# Binding a charged surface on a bacterial GIY-YIG domain protein

A surface rich in arginine and lysine poses a chemical problem: its charges are well solvated, so a binder that covers them must offer polar partners in place of the water it displaces. This site, on a bacterial GIY-YIG domain-containing protein, mixes such basic side chains with tyrosines, a few carboxylates and some nonpolar patches.

Target sequence: MYDPTSILAQLLGTAPARLETVPQGQGIYALYDHEGHARYIGITAKCLNDRIFKRHVGGDNNSHKFSTVYNAGRMFHARKAAASCPRDGKIAKELRRLFVREHCRAVAIALPGLSRAELLSLEANVLAAAPADAKRWNDARVLSAAEPIDQLNAFLATIEWPPEKHLAVNRQAERWQSLAR

Starting minibinder, 64 residues long: GLTDEQISTLLNDSEVGAVDYDPNDPEDVEYAKVAFRKIISGFSEEDKEKLAKRAREIKEEKKQ

Co-folded model of the target and the binder:
């Protein structure tokens, strides 16, 4: 049986990897922010790679942690029609996808043979032992982060984007600011 | 406490989004509800009321 203390030590002590490299299969994982800090611990009874990478790359899903946290400024995509611009929003989502893929990481541990109930029990015990900073994004009281302005500026300087894409995401930042008050 | 409807509303909110899950998988949706209730079980009544207020605001925004 898997020891929660050993699992936690592995989640926080292993060098986090690029999202596309995480294993297949069910298991437990930690998501790391653009500054290299562990922020979220979760499980899946289906597939780690789908949960961590494929849904992020191909999905429009608010239930994906990275999409929620980085939905700000030039990476903002409005779900409500009043704040929506589909063309600009699509480009902002593209920027968010590229930023997260380049700067965020994960540690994922495949745990074959566990039932969903056993995965839930393990998750609960790991979260109970985890330091608060490593589970900050698990806390429903923590809202989405502010735009990481300097890191995003540096990243945009490396991308060969045409002027119209730069203008589109700048307009999204203006829309986001008008909603934030 | 929060109702199941309020939990579902908060799970889909882009600012609250406390649980990473697949909304197209009914078993994972149930996981997400259980996980969210566990997350908030230790919250103060003040914090629970803030979440309930947020859920009501989200529903009002969707009507408009």
């Amino acid at each position: 049986m898997y020891d929660p203390t050993s699992i936690l030590a592995q989640l926080l002590g292993t060098a986090p990897a690029r999202l596309e490299t995480v294993p297949q299969g069910q298991g437990i994982y930690a998501l790391y922010d653009h500054e290299g800090h562990a922020r979220y611990i979760g499980i899946t009874a289906k597939c780690l790679n789908d949960r961590i990478f494929k849904r992020h790359v191909g999905g429009d899903n608010n239930s994906h942690k990275f999409s929620t946290v980085y939905n700000a400024g030039r990476m903002f995509h409005a779900r409500k029609a009043a704040a929506s611009c589909p063309r600009d929003g699509k480009i902002a989502k593209e920027l968010r996808r590229l930023f997260v893929r380049e700067h965020c990481r994960a540690v994922a541990i495949a745990l074959p043979g566990l039932s969903r109930a056993e995965l839930l029990s393990l998750e609960a015990n790991v979260l109970a032992a985890a330091p608060a900073d490593a589970k900050r994004w698990n806390d429903a009281r923590v809202l989405s982060a502010a735009e990481p302005i300097d890191q995003l500026n540096a990243f945009l300087a490396t991308i060969e984007w045409p002027p119209e894409k730069h203008l589109a995401v700048n307009r999204q930042a203006e829309r986001w600011q008008s909603l934030a008050r | 406490g929060l109702t199941d409807e309020q939990i579902s509303t908060l799970l889909n909110d882009s600012e609250v989004g406390a649980v990473d899950y697949d909304p197209n998988d009914p078993e994972d949706v149930e996981y997400a509800k259980v996980a969210f209730r566990k997350i908030i079980s230790g919250f103060s009544e003040e914090d629970k009321e803030k979440l309930a207020k947020r859920a009501r605001e989200i529903k009002e925004e969707k009507k408009q």

The structures and outcomes described here all come from computational prediction, and none has been measured at the bench. Each step mutates the working design, meaning the best variant so far, and is judged against it.

## The long loop before helix 2

Step 1 changes binder Tyr21 to His, which is expected to help. The tyrosine rests against target Ser63 and hydrogen bonds through its backbone to target Arg55. Histidine keeps these contacts and adds backbone hydrogen bonding to Ser63, including a link between the two main chains. The smaller ring may let the loop settle closer, although binder Ala18 and Leu51 lose touch with target Ala140. His21 enters the working design.

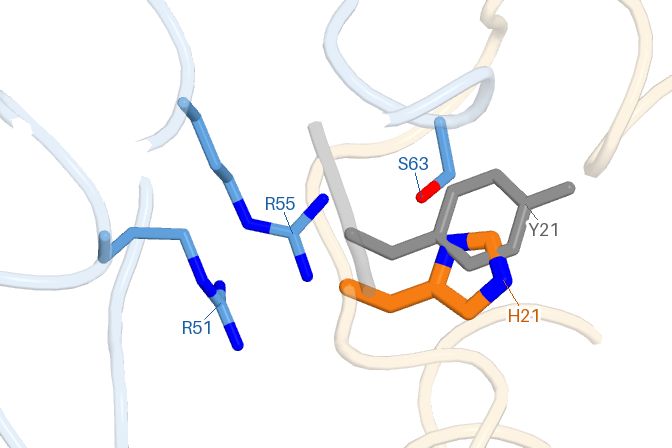
Tyr21 to His, with the old side chain in gray, the new one in orange, and target Arg51, Arg55 and Ser63 in blue. Only one of the repeated predictions is pictured each time, with dashes for its possible hydrogen bonds; some don't hold up in repeat predictions, and the text doesn't count them.

In step 2, binder Asp25 to Tyr is expected to hurt badly. This loop aspartate forms salt bridges with target Lys46 and Arg116, which a neutral aromatic ring cannot replace. The variant has no reliable predicted placement, so its new contacts are unknown.

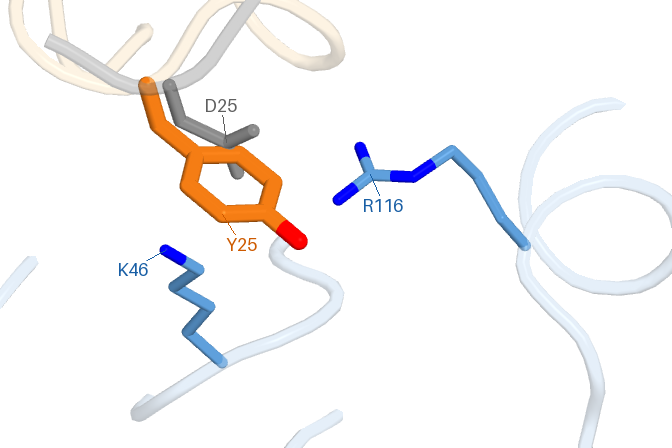
Asp25 to Tyr, overlaid on the earlier design's pose, with target Lys46 and Arg116.

Step 3, binder Val19 to Glu, should also hurt a great deal. The valine only grazes target Tyr40 and Ser63, yet with glutamate the complex cannot be modelled with confidence. Such light contacts do not explain the loss, though the loop may be unable to accommodate a longer, charged side chain here.

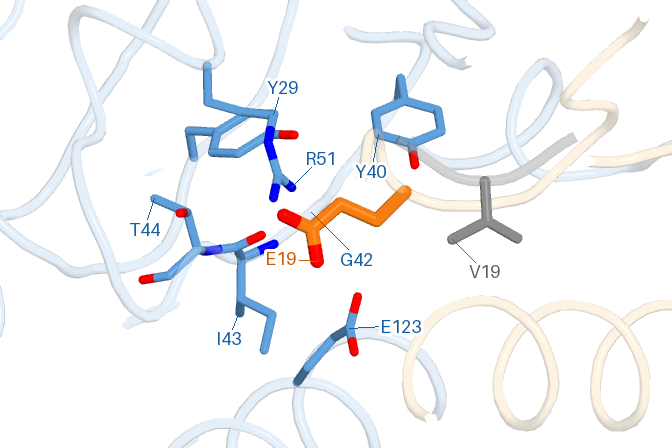
Val19 to Glu, placed on the earlier design's pose, near target Tyr29, Tyr40, Ile43, Arg51 and Glu123.

## Helix 2 and its flanking loops

Step 4 takes binder Tyr31 to Phe, in helix 2, and is expected to hurt. The tyrosine lies against target Ile43, Leu120 and Glu123 and hydrogen bonds to that glutamate. Phenylalanine still meets Ile43 and Leu120 and reaches target Arg116, but gives up Glu123. Losing a polar partner for that carboxylate is a plausible cause, and Tyr31 stays.

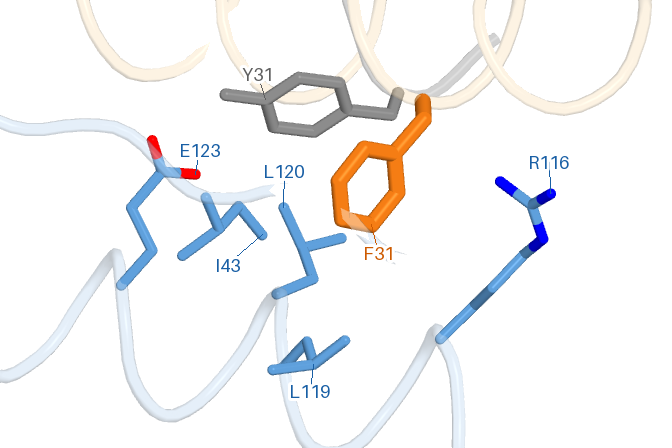
Tyr31 to Phe among target Ile43, Arg116, Leu120 and Glu123.

Binder Asp25 to Val, in step 5, is predicted to hurt severely. The salt bridges to target Lys46 and Arg116 are again forfeited, and no dependable pose emerges. Since a small branched residue fares as poorly as a large aromatic one, the missing carboxylate is a likelier explanation than bulk.

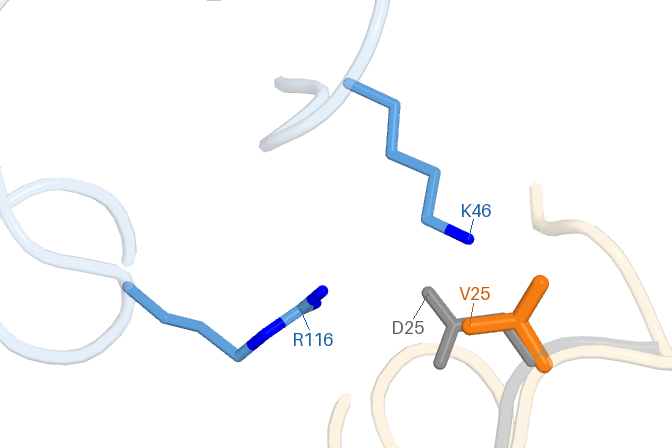
Asp25 to Val, superimposed on the earlier design's pose, with target Lys46 and Arg116.

Step 6 mutates binder Phe43 to Tyr, in the loop after helix 2, and this is expected to help. Phenylalanine simply leans on target Asp139 and Arg141. Tyrosine sits against target Ala140 and Arg141 while hydrogen bonding to Asp139 and the Ala140 backbone, so its hydroxyl appears to suit this polar edge. Elsewhere, binder Asp20 gains a hydrogen bond to target His56, and binder His21 loses its bond to target Arg55. Tyr43 is carried forward.

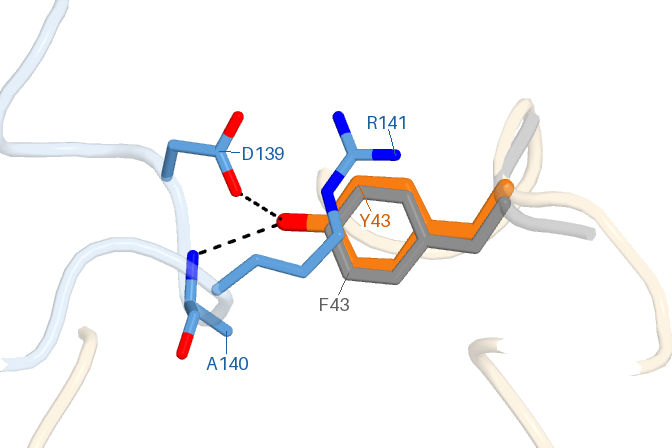
Phe43 to Tyr beside target Asp139, Ala140 and Arg141.

## The loop along target Ser63, Lys65 and Arg79

Step 7 changes binder Gly17 to Gln and is expected to hurt. Glycine only brushes target Asn62, His64 and Lys65, whereas glutamine presses against His64 and makes a backbone hydrogen bond to Lys65. However, binder Glu15 parts from target Ala78, and binder Pro23 from target Ser63. A side chain here may reshape the loop at a cost greater than the local gain.

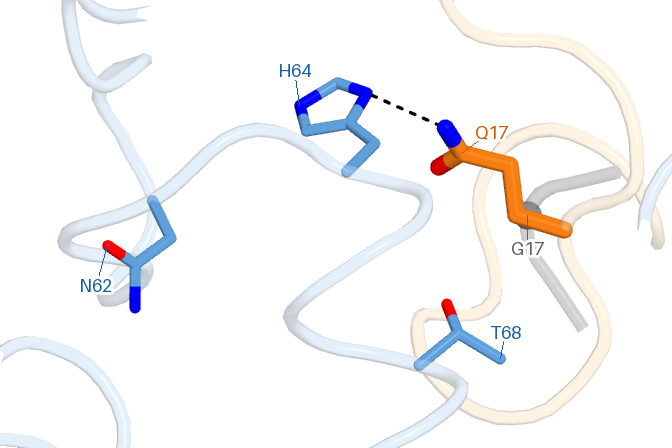
Gly17 to Gln with target Asn62, His64 and Thr68.

Step 8 pairs binder Asp13 to Phe with His21 to Tyr, a combination expected to hurt greatly. In the working design, Asp13 forms a salt bridge with target Arg79, and His21 pairs its backbone with that of target Ser63. The variant's position on the target is too uncertain to interpret. It both removes a charge pair and reverses step 1, so the damage cannot be assigned to either mutation alone.

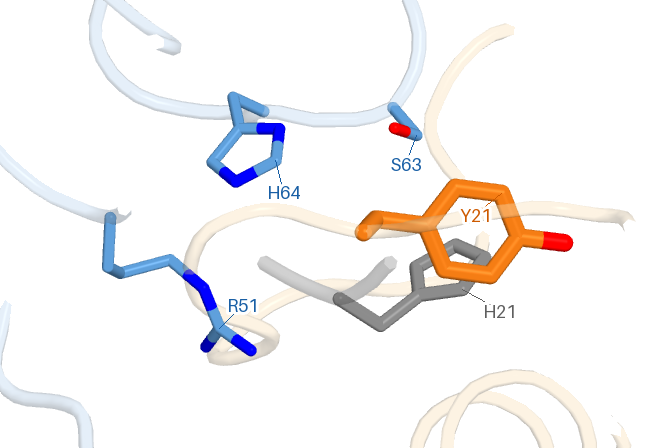
His21 to Tyr, overlaid on the earlier design's pose, with target Arg51, Ser63 and His64.

In step 9, binder Asp20 to Tyr is also expected to hurt sharply. The aspartate hydrogen bonds to target Tyr29, His56 and the Lys65 backbone, while its own backbone bonds to target Tyr40 and Arg51. Of these bonds, tyrosine keeps only the one to Tyr40, and it lies against target Arg51, Arg55 and His64. The main-chain link between binder His21 and target Ser63 goes too. A compact carboxylate seems to organize a polar network that the ring cannot support.

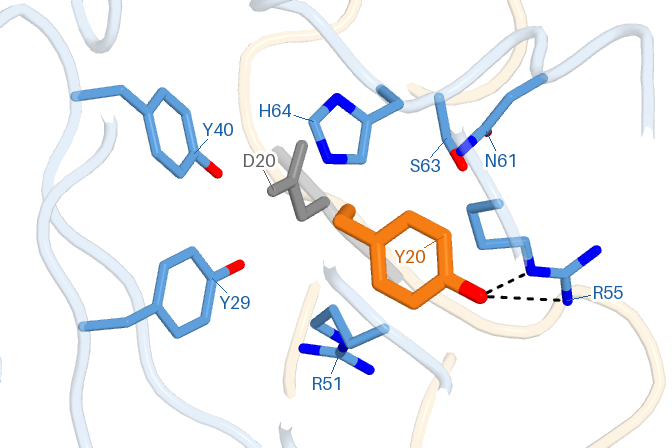
Asp20 to Tyr amid target Tyr29, Tyr40, Arg51, Arg55 and His64.

## The target Leu120 patch and the long loop

Step 10 introduces binder Ala35 to Arg and Lys38 to Arg, both in helix 2, and together they are expected to help. Ala35 has no consistent contact, whereas Arg35 extends over target Ile43 and Leu120 and forms a salt bridge with target Glu123, despite approaching the like charge of target Arg51. Lys38 skims target Ala124, while Arg38 settles against it and hydrogen bonds to the Leu120 backbone.

Arginine's nonpolar stem and charged tip plausibly suit this mixed patch, though neither mutation is tested alone. Binder Tyr31 meanwhile trades target Ile43 for Arg116 and loses its hydrogen bond to Glu123. Both arginines join the working design.

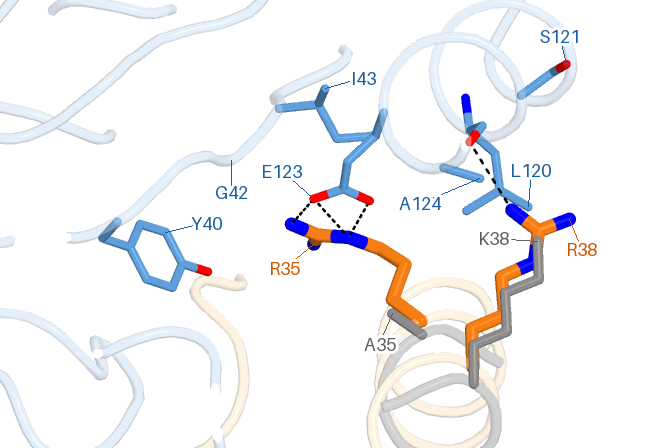
Ala35 to Arg and Lys38 to Arg with target Ile43, Leu120, Glu123 and Ala124.

Step 11 combines binder Gly17 to Asp with Arg35 to Ile and is predicted to hurt. Isoleucine preserves the packing against target Ile43, Leu120 and Glu123 but cannot form the salt bridge. Aspartate replaces glycine's glancing contacts with packing against target Ser63 and Thr68 and a backbone bond to target Lys65, while binder Val16 loses its own bond to Lys65. The lost charge pair, the disturbed loop or both could be responsible.

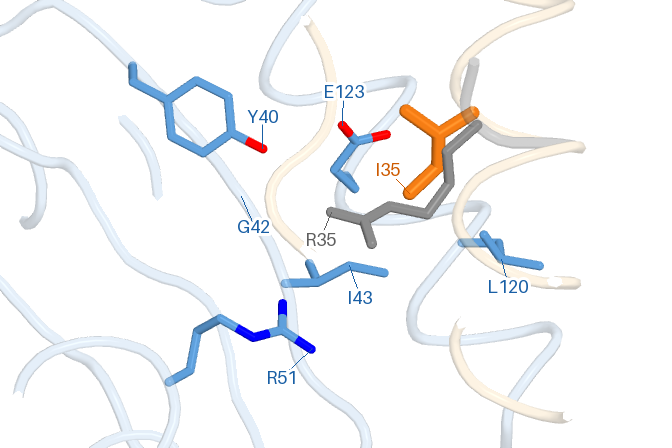
Arg35 to Ile near target Ile43, Arg51, Leu120 and Glu123.

Binder Glu15 to Asp and His21 to Tyr, made together in step 12, are expected to hurt as well. Glutamate reaches target Ala78 and hydrogen bonds to the backbone of target Arg79, but the shorter aspartate only grazes target Asn71 and Leu143. Tyr21 stays on target Ser63 without the bond between main chains. Either loss could matter. Because a pose survives here with Tyr21, that residue alone probably does not account for step 8.

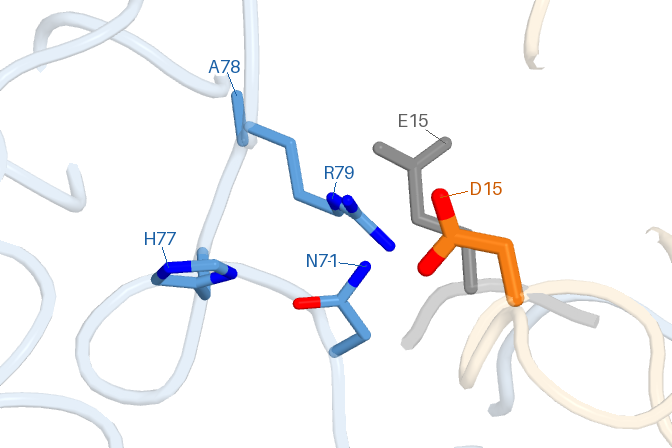
Glu15 to Asp with target Asn71, His77, Ala78 and Arg79.

Step 13, binder Tyr31 to Met, is expected to make little difference. Methionine keeps the tyrosine's contacts with target Arg116 and Leu120 and adds target Ala45, although binder Asp25 and Asp28 lose their salt bridges to Arg116. The contrast with step 4 may reflect context: with binder Arg35 now engaging target Glu123, the hydroxyl could matter less. The working design keeps Tyr31.

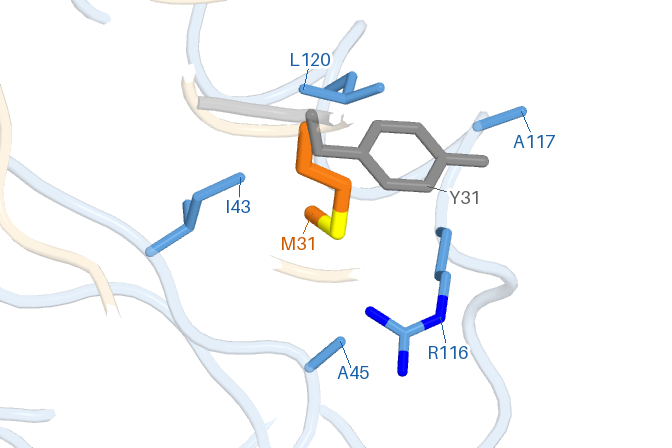
Tyr31 to Met among target Ile43, Ala45, Arg116 and Leu120.

## The connecting loops and helix 3

In step 14, binder Asn24 to Asp should neither help nor hurt appreciably. This loop asparagine has no lasting contact, and aspartate only just reaches target Arg55, while binder Ile58 slips away from target Arg79. The added charge apparently lacks a close partner, and it is not adopted.

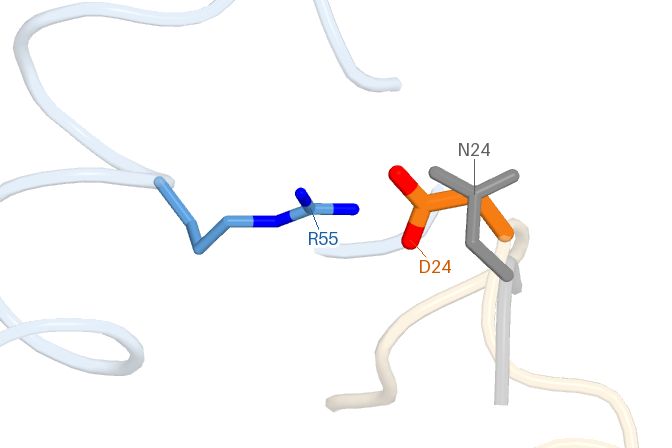
Asn24 to Asp with target Arg55.

Step 15 changes binder Tyr43 to Gly and Ile58 to Trp, and the pair is expected to hurt substantially. Glycine gives up the hydrogen bonds to target Asp139 and Ala140 and the packing against target Arg141. In helix 3, tryptophan touches target Arg79 just as isoleucine does. The contacts point toward the missing tyrosine, but a cost from the bulky tryptophan cannot be excluded.

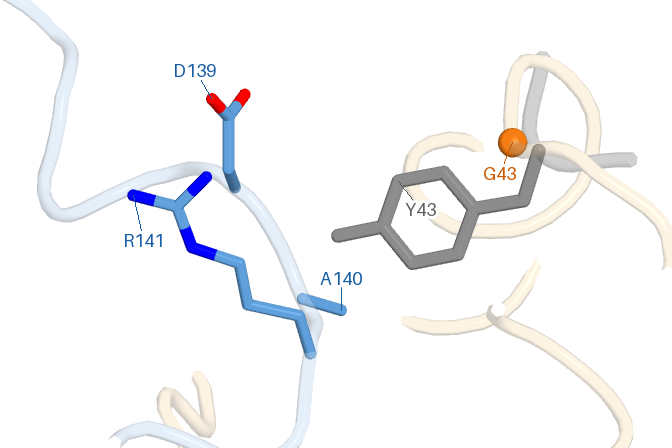
Tyr43 to Gly beside target Asp139, Ala140 and Arg141.

## The interface as a whole

The best design overall is that of step 10, carrying Tyr21 to His, Ala35 to Arg, Lys38 to Arg and Phe43 to Tyr. It ranks far above the start, and its interface is predicted with confidence.

Final sequence: GLTDEQISTLLNDSEVGAVDHDPNDPEDVEYAKVRFRRIISGYSEEDKEKLAKRAREIKEEKKQ

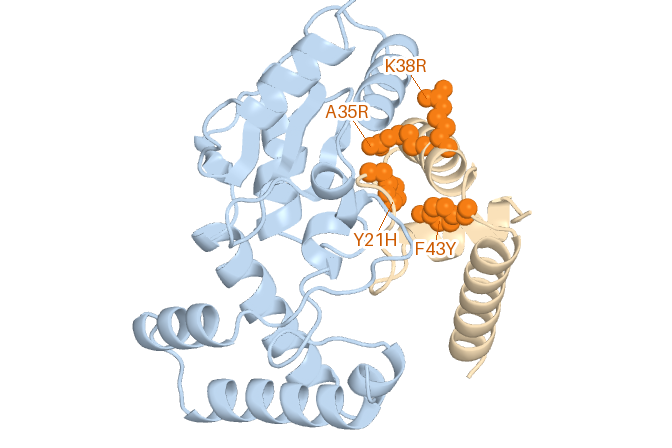
The final complex, with the target in pale blue, the binder in pale orange and side chains that differ from the start as orange spheres.

The predictions favor carboxylates with specific partners: binder Asp20 at target Tyr29 and the Lys65 backbone, and binder Asp25 between target Lys46 and Arg116. In the same loop they prefer histidine to tyrosine at position 21, and they favor keeping Gly17 and Val19. Binder Asp13 and Glu15 engage target Arg79, but are tested only in paired mutations.

On helix 2, the favored arrangement is Arg35 and Arg38 together over the target's Leu120 to Ala124 stretch, with tyrosine or methionine at binder position 31 once those arginines are present. Binder position 43 is best served by an aromatic ring that can also hydrogen bond near target Asp139. The predictions argue against replacing the anchoring aspartates with aromatic or nonpolar residues, and against adding acids simply because the target is basic.